# Shaping an antibody against a cyanobacterial DNA polymerase beta domain

The target is the DNA polymerase beta domain region of a protein from Cyanophyceae.

Target sequence: MNLEEKRAIVKITTQKLKEYLQDLYQDNLDRVILFGSQARGDAKFYSDIDVAIVLKNDFDFDAEIEKTSQFVADLCLDYDVLINRLFMSTGYYHTHQSALTRNLQQEGILL

Starting antibody Fv: VH: EVQLLESGGGLVQPGGSLRLSCAASGFTFSSYLISWVRQAPGKGLEWVSAISSNGGNTYYADSVKGRFTISRDNSKNTLYLQMNSLRAEDTAVYYCAKLSSPNDYWGQGTLVTVSS VL: DIQMTQSPSSLSASVGDRVTITCRASQSNYRPLNWYQQKPGKAPKLLIYADSLLQSGVPSRFSGSGSGTDFTLTISSLQPEDFATYYCQQSGSGGIRTFGQGTKVEIK

Here is the predicted structure of the unmutated complex.
């Protein structure tokens, strides 16, 4: 698999993840953002897929990781990829001033 | 060169047992889930069983649960299928396959015939 | 579990024809759908993965489309080497895999 094929896999994988998350969270899902090296376009062949999942309501991080783990593991198995999930609230995404939220807003790709 | 090579097929009577092996080379066998897929003469593909990379999880089609046991030995790069209580409908070519797209790998199959 | 139904189960076509094969899943599970080609006496060969992506070395006359529960393999101009049986395949939970029953494409 070459780098261009890897980029196509990343695009399809993130689209399927977004569709799953829309079904799972319904109105509570604010947005899904691809970030990190995949979003910047400097990902290497073995780079992880970094995804921010923004929820409108308060949440427990460990609970949301557990809820989504089986689907993410299965999707990673399907495509030989590694997906890292970062959950945050809508309020945190808009109001916190950090390197992370700045990078999400400046470099992230809305899915 | 990636290679999956099945062996152990043959003629067996109903109710009998047979053990299939699949020798893997040319890729890191211990990193992947591997499947058995079968095809009866003139029929379609039927997934039979799979085992996780470290052997900790096994999966079976309903048609074979309780009769077939999948296992692997990562030190020997070998997949196994123990088939017990064989029936005529188990007659098929059995393929060893890594079904993780786009890097699918298939063996050439080994024929199992269950007949009296 | 997901059931995969292909249509048609067989068809006859001439070289140069456009061929369309459909695959329907009993429910959407947001997992990739793959298409395989198999010739007699040979192991299956992956053509299309992740619904629509061409495997390396597969001619561009093959295309995959669809989403959710309805998927299509199209051969835009059938060639002599394309007479074969075609299978769709989708993943279930964990290591489970499900194949359609197959579509045989024969020379007319």
């Amino acid at each position: 698999m070459n780098l261009e094929e890897k980029r196509a896999i990343v695009k399809i994988t993130t689209q399927k993840l977004k569709e799953y998350l829309q079904d799972l969270y319904q109105d509570n899902l604010d947005r899904v953002i691809l970030f990190g090296s995949q979003a910047r376009g400097d990902a290497k062949f073995y780079s992880d897929i970094d995804v921010a999942i923004v929820l409108k309501n308060d949440f427990d991080f460990d609970a949301e990781i557990e809820k989504t783990s089986q689907f993410v593991a299965d999707l990673c198995l399907d495509y030989d990829v590694l997906i890292n999930r970062l959950f945050m609230s809508t309020g945190y995404y808009h109001t916190h001033q950090s390197a992370l939220t700045r990078n999400l807003q400046q470099e992230g790709i809305l899915l | 060169e990636v290679q999956l090579l099945e062996s152990g097929g043959g003629l067996v009577q109903p109710g009998g047992s047979l053990r299939l092996s699949c020798a893997a080379s040319g890729f890191t066998f211990s990193s992947y889930l591997i499947s058995w897929v079968r095809q009866a003469p003139g029929k379609g593909l039927e997934w039979v069983s799979a085992i996780s990379s470290n052997g900790g999880n096994t999966y079976y089609a309903d048609s074979v649960k309780g009769r077939f046991t999948i296992s692997r030995d990562n030190s020997k790069n070998t997949l196994y299928l123990q088939m017990n209580s064989l029936r005529a409908e188990d007659t098929a070519v059995y393929y060893c396959a890594k079904l993780s797209s786009p890097n699918d790998y298939w063996g050439q199959g080994t024929l199992v015939t269950v007949s009296s | 579990d997901i059931q995969m139904t292909q249509s048609p189960s067989s068809l006859s076509a001439s070289v140069g024809d456009r061929v369309t094969i459909t695959c329907r899943a009993s429910q959407s599970n947001y997992r990739p759908l793959n298409w395989y080609q198999q010739k007699p006496g040979k192991a299956p060969k992956l053509l299309i993965y992740a619904d629509s992506l061409l495997q390396s070395g597969v001619p561009s006359r093959f295309s995959g489309s669809g989403s959710g529960t309805d998927f299509t393999l199209t051969i835009s101009s059938l060639q002599p080497e394309d007479f074969a049986t075609y299978y769709c395949q989708q993943s279930g939970s964990g290591g489970i895999r499900t194949f359609g029953q197959g579509t045989k494409v024969e020379i007319k």

The site is mostly helical. One stretch of the target presents Ile9, Ile12 and Lys16, and another presents Phe71, Asp74, Leu77, Asp78 and Tyr79.

Numbering runs sequentially along each chain. Antibody residues are marked VH or VL, and unmarked residues belong to the target. Each variant is compared with the parent sequence, the best design up to that point. Every structure and binding outcome here is computed, and none comes from a measurement.

## CDR-H3 and the rim of CDR-L1

Q: VH Ser100 grazes target Leu77, Asp78 and Asp80. What does VH Ser100Gln do?

A: It is predicted to boost binding and enters the parent sequence. The glutamine forms a hydrogen bond to the backbone of Leu77, so its longer reach probably helps it engage this helix.

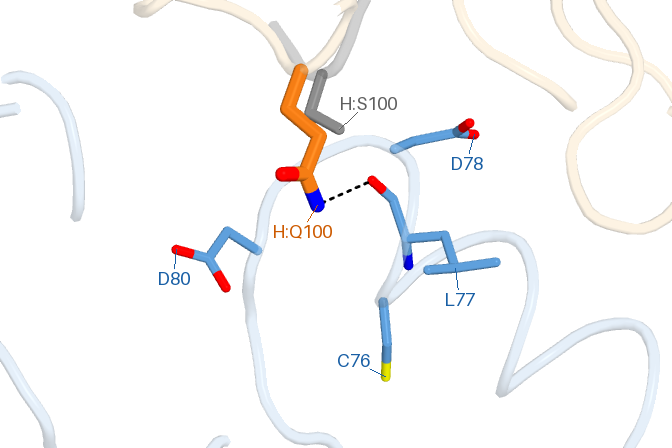
VH Ser100Gln, with the old side chain in gray, the new one in orange, and target Cys76, Leu77, Asp78 and Asp80 in blue. These views use one predicted model apiece and draw its polar contacts as dashes; the text counts only contacts that most of the models share.

Q: What follows from VL Asn29Leu, where the asparagine lightly contacts target Phe71?

A: Predicted affinity falls sharply, and the asparagine stays. Leucine only brushes Lys16, and although VL Pro32 gains contact with Asp78, VL Ser91 loses its hydrogen bond to that residue. The asparagine may help set the shape of the loop.

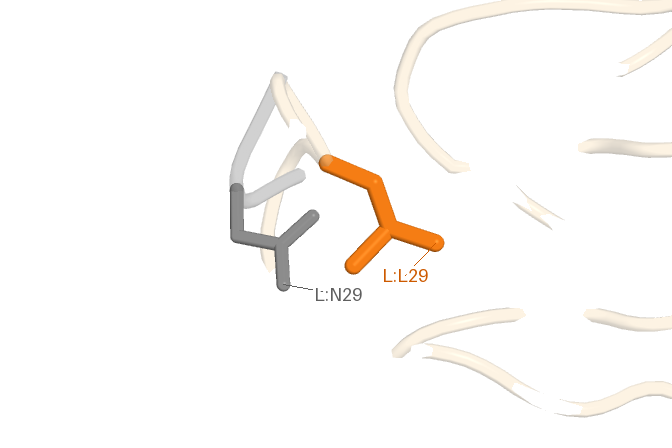
VL Asn29Leu, with no target residue near enough to be drawn.

## The light chain around target Tyr79

Q: VL Ala50 in CDR-L2 rests against target Ile12 and Tyr79. How does VL Ala50Leu fare?

A: It is far superior by the score and is carried forward. Leucine keeps both contacts and extends to Ile9 and Thr13, likely filling a largely hydrophobic space that alanine leaves open.

Elsewhere, VH Ser101 gains a backbone hydrogen bond with Asp78, and VL Tyr49 meets Tyr79. VL Arg31 settles against Phe71, giving up its salt bridge to Asp78 and its hydrogen bond to the Asp74 backbone.

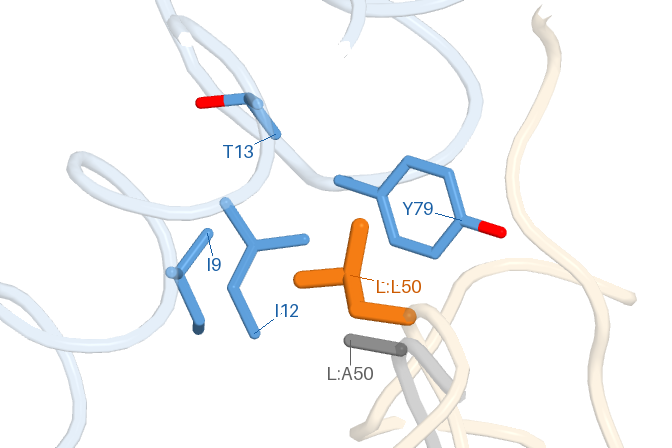
VL Ala50Leu beside target Ile9, Ile12, Thr13 and Tyr79.

Q: VL Pro32 lies against target Lys16, Leu75 and Tyr79, while VL Asn34 hydrogen-bonds to Tyr79. What is the effect of VL Pro32Glu/Asn34Tyr in CDR-L1?

A: The predicted effect is strongly negative, and neither mutation is kept. The antibody cannot be placed reliably on the target, so its new contacts are unknown. A negative charge near Asp78 or a bulky ring crowding Tyr79 could be responsible.

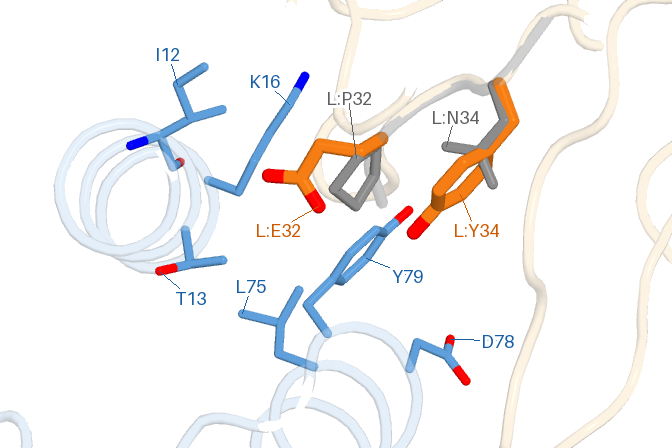
VL Pro32Glu/Asn34Tyr laid onto the parent's pose, with target residues including Lys16, Leu75, Asp78 and Tyr79.

## The loops facing target Asp74 and Asp78

Q: VL Arg97 in CDR-L3 forms a salt bridge with target Asp78. What happens with VL Arg97Asn?

A: Predicted affinity falls, so the arginine remains. Asparagine makes no lasting target contact, and VL Arg31 loses its packing against Asp74. A short, neutral side chain apparently lacks the reach and charge that suit Asp78.

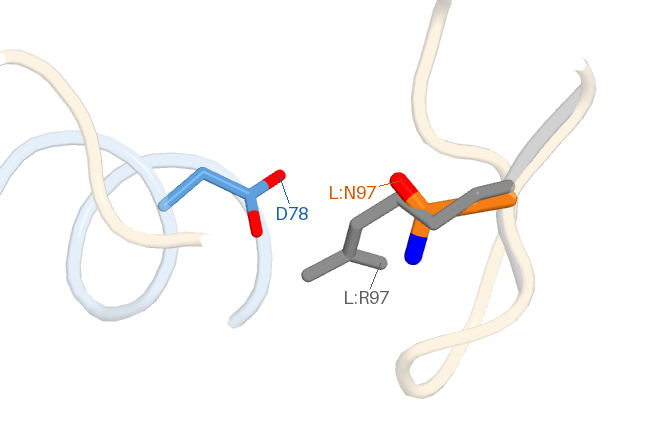
VL Arg97Asn and target Asp78.

Q: VH Ser101 shares a backbone hydrogen bond with target Asp78 and touches Tyr79. VL Arg31 leans on Phe71 and Asp74, pairing with the latter's charge. What comes of VH Ser101Asn/VL Arg31Gly?

A: The pair is predicted to diminish binding greatly and is dropped. No dependable model of the complex emerges. Glycine cannot supply arginine's charge or packing, which is a plausible cause, but the VH mutation may also contribute.

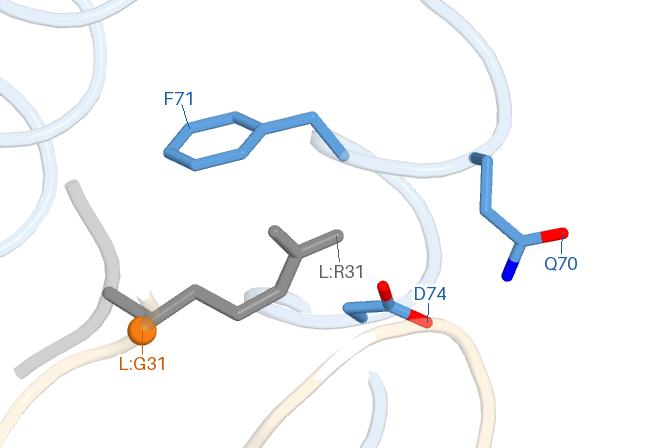
VL Arg31Gly laid onto the parent's pose, near target Gln70, Phe71 and Asp74.

Q: VL Ser93 skims target Gln70 and Asp74, and VL Arg97 pairs with Asp78. How does VL Ser93Tyr/Arg97Leu compare?

A: It is far inferior by the score, and the parent sequence stands. Tyrosine rests on Gln70, but leucine hardly reaches Asp78. The bond from VH Gln100 to Leu77 and the contact between VL Tyr49 and Tyr79 also disappear. Losing the salt bridge probably matters, as with VL Arg97Asn, though the tyrosine's share is unresolved.

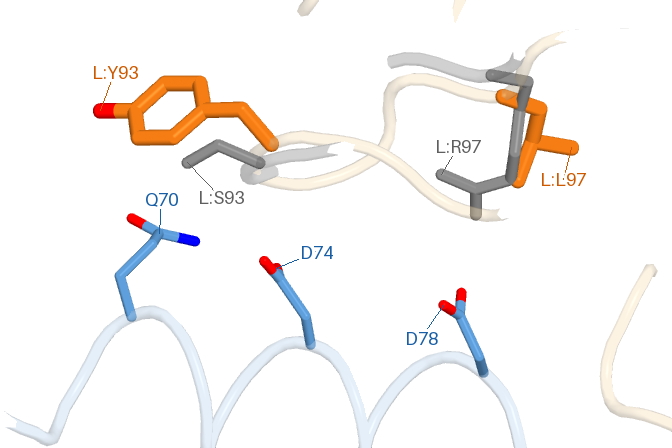
VL Ser93Tyr/Arg97Leu with target Gln70, Asp74 and Asp78.

## The prolines and the heavy-chain loops

Q: VH Pro102 contacts target Met1, and VL Pro32 sits against Lys16, Leu75 and Tyr79. What does VH Pro102Asp/VL Pro32Leu do?

A: Predicted affinity falls steeply, and both prolines stay. The modelled pose is too uncertain to reveal contacts. The rigid prolines may hold their loops in shape, but neither variant that replaces VL Pro32 changes it alone.

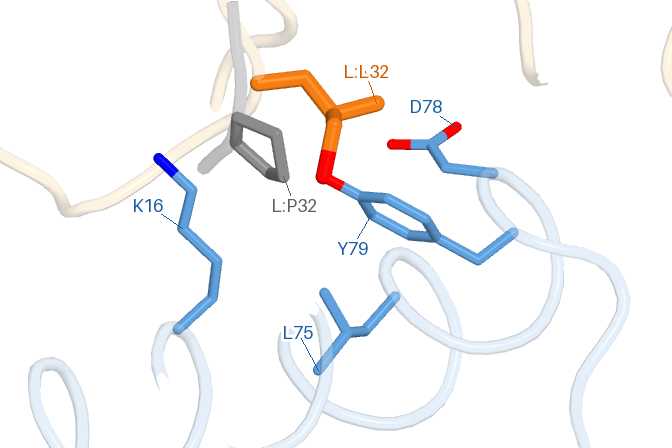
VL Pro32Leu among target Lys16, Leu75, Asp78 and Tyr79.

Q: VH Ile34 in CDR-H1 has no consistent contact with the target. What is the result of VH Ile34Met?

A: Predicted binding is essentially unchanged, and isoleucine is retained. Methionine does not engage the target either, and one hydrophobic residue presumably stands in for the other.

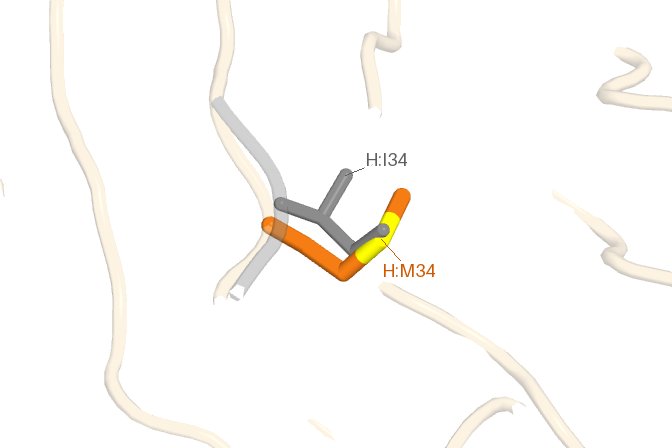
VH Ile34Met, with no target residue close enough to show.

Q: VH Asp104 in CDR-H3 also lacks a stable target contact. How does VH Asp104Ser fare?

A: The predicted effect is positive, and serine joins the parent sequence. It makes no regular target contact, and VH Gln100 loses its hydrogen bond to Leu77, so the contacts do not explain the gain. Removing a negative charge might ease the approach to an acidic patch.

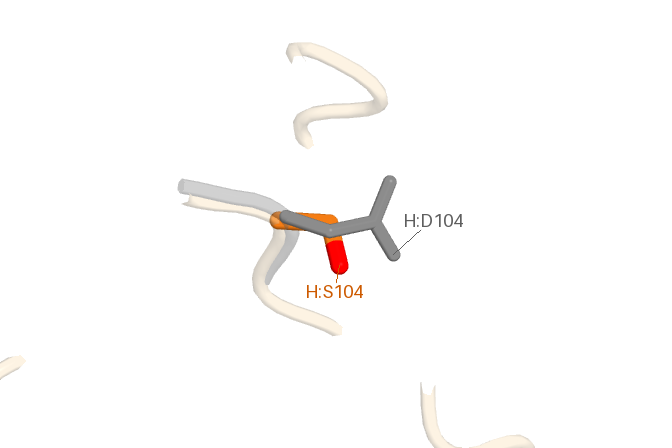
VH Asp104Ser, with no target residue in drawing range.

Q: VH Ser101 touches target Tyr79 and bonds backbone to backbone with Asp78. What follows from VH Ser101Pro?

A: This variant is far inferior by the score and is set aside. Proline still touches Tyr79, but the backbone bond is gone, plausibly because proline has no amide hydrogen to donate. VL Asn34 and VL Tyr49 both lose their hold on Tyr79, while VH Gln100 regains its bond to Leu77.

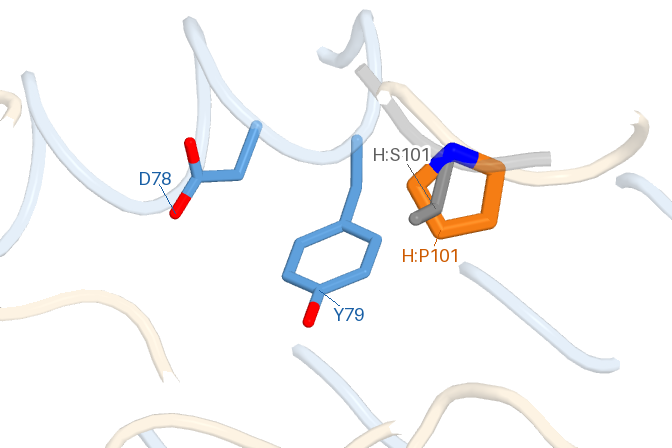
VH Ser101Pro next to target Asp78 and Tyr79.

## Across the light-chain surface

Q: VL Ser93 makes only glancing contact with target Gln70 and Asp74. What does VL Ser93Pro change?

A: Predicted affinity holds about level, so the parent sequence keeps serine. Proline fits against Gln70, but extra contact at this edge seems to count for little.

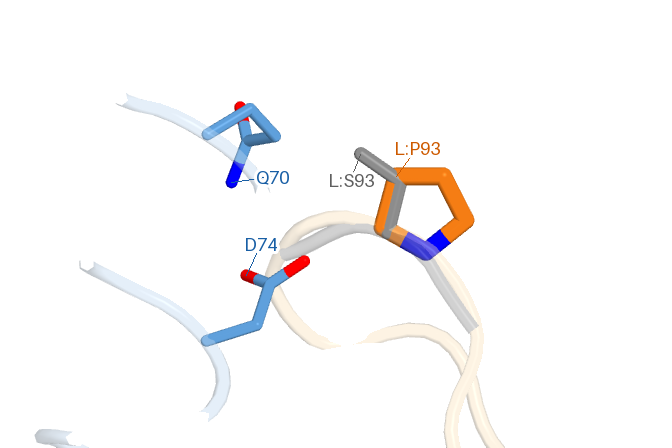
VL Ser93Pro near target Gln70 and Asp74.

Q: What happens with VL Asn34Leu, where the asparagine hydrogen-bonds to target Tyr79?

A: The mutation is predicted to diminish binding and is not adopted. Leucine only grazes Tyr79 and has no polar group to continue the bond. This suggests that the tyrosine prefers a polar partner here.

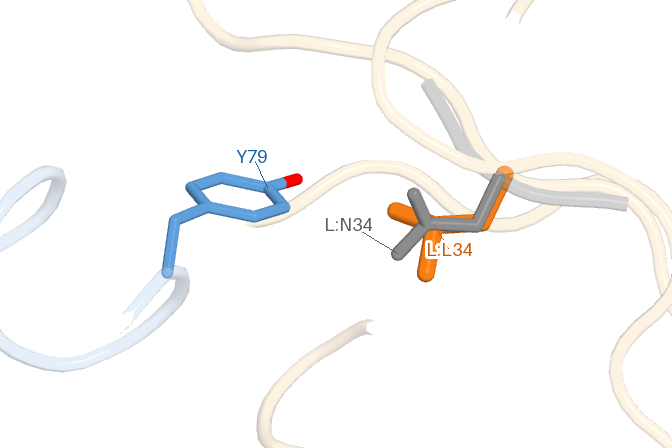
VL Asn34Leu and target Tyr79.

Q: Framework residue VL Tyr49 contacts target Ile9 and Tyr79, and VL Leu53 in CDR-L2 covers Ala8, Ile9 and Ile12. How does VL Tyr49Asn/Leu53Ile compare?

A: Its predicted effect is strongly negative, and both mutations are discarded. Asparagine loses steady contact, and isoleucine retains only Ala8 and Ile12. VL Leu50 parts from Thr13 and VL Asn34 loses its bond to Tyr79, although VH Gln100 gains packing and a hydrogen bond at Leu77. Thinner hydrophobic cover around Ile9 is a likely cost, to which either mutation could contribute.

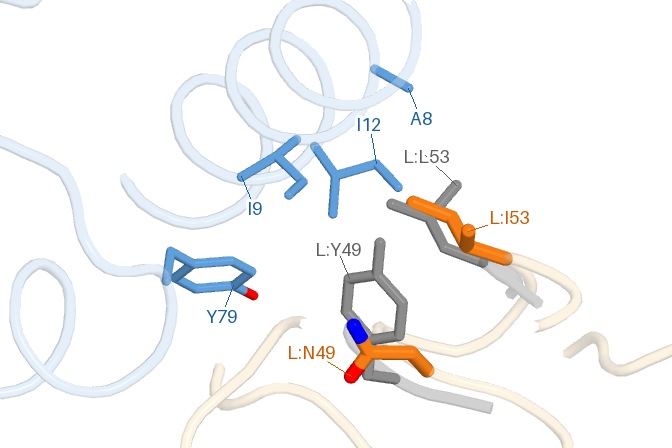
VL Tyr49Asn/Leu53Ile with target Ala8, Ile9, Ile12 and Tyr79.

Q: VL Asn34 hydrogen-bonds to target Tyr79, and VL Ser93 brushes Gln70 and Asp74. What comes of VL Asn34Gln/Ser93Gly?

A: Predicted affinity rises, and both mutations are kept. Glutamine preserves the hydrogen bond and also presses against Tyr79, while glycine just skims Asp74. VL Arg31 loses packing on Asp74, VL Tyr49 leaves Tyr79, and VL Ser91 no longer bonds to Asp78. The longer amide may fit Tyr79 better, but its effect cannot be separated from the glycine's.

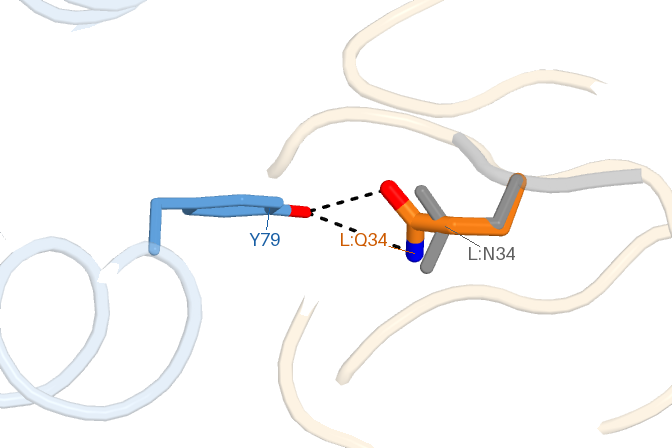
VL Asn34Gln beside target Tyr79.

## The whole interface

The best design overall carries VH Ser100Gln/Asp104Ser and VL Asn34Gln/Ala50Leu/Ser93Gly. It is far superior to the start by the score, and its interface is predicted with confidence.

Final sequence: VH: EVQLLESGGGLVQPGGSLRLSCAASGFTFSSYLISWVRQAPGKGLEWVSAISSNGGNTYYADSVKGRFTISRDNSKNTLYLQMNSLRAEDTAVYYCAKLQSPNSYWGQGTLVTVSS VL: DIQMTQSPSSLSASVGDRVTITCRASQSNYRPLQWYQQKPGKAPKLLIYLDSLLQSGVPSRFSGSGSGTDFTLTISSLQPEDFATYYCQQSGGGGIRTFGQGTKVEIK

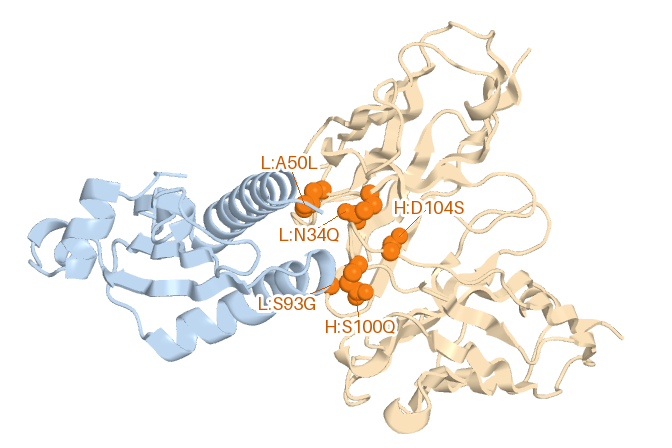
The final complex, with the target in pale blue, the antibody in pale orange, and side chains that differ from the start as orange spheres.

The predictions favor hydrophobic cover over target Ile9 and Ile12. VL Leu50 brings the largest predicted gain and reaches across to Tyr79, flanked by VL Tyr49 and VL Leu53. Tyr79 also appears to want a hydrogen-bonding amide at VL position 34, with VL Pro32 alongside.

At the acidic helix, the predictions favor long, positive side chains: VL Arg31 for Asp74 and VL Arg97 for Asp78. In CDR-H3 they prefer glutamine at VH position 100, a backbone free to hydrogen-bond at VH 101, and neutral serine over aspartate at VH 104. VL Tyr30 against Tyr20 and Phe71, and VL Asp51 paired with Lys16, also support the modelled interface, though no variant tests them.

The changes to avoid, by these predictions, are removing the charge of VL Arg97, placing proline at VH 101, and putting leucine at VL 29 or VL 34. Replacing VL Arg31, VL Pro32, VL Tyr49, VL Leu53 or VH Pro102 also looks risky, although that evidence comes only from paired mutations.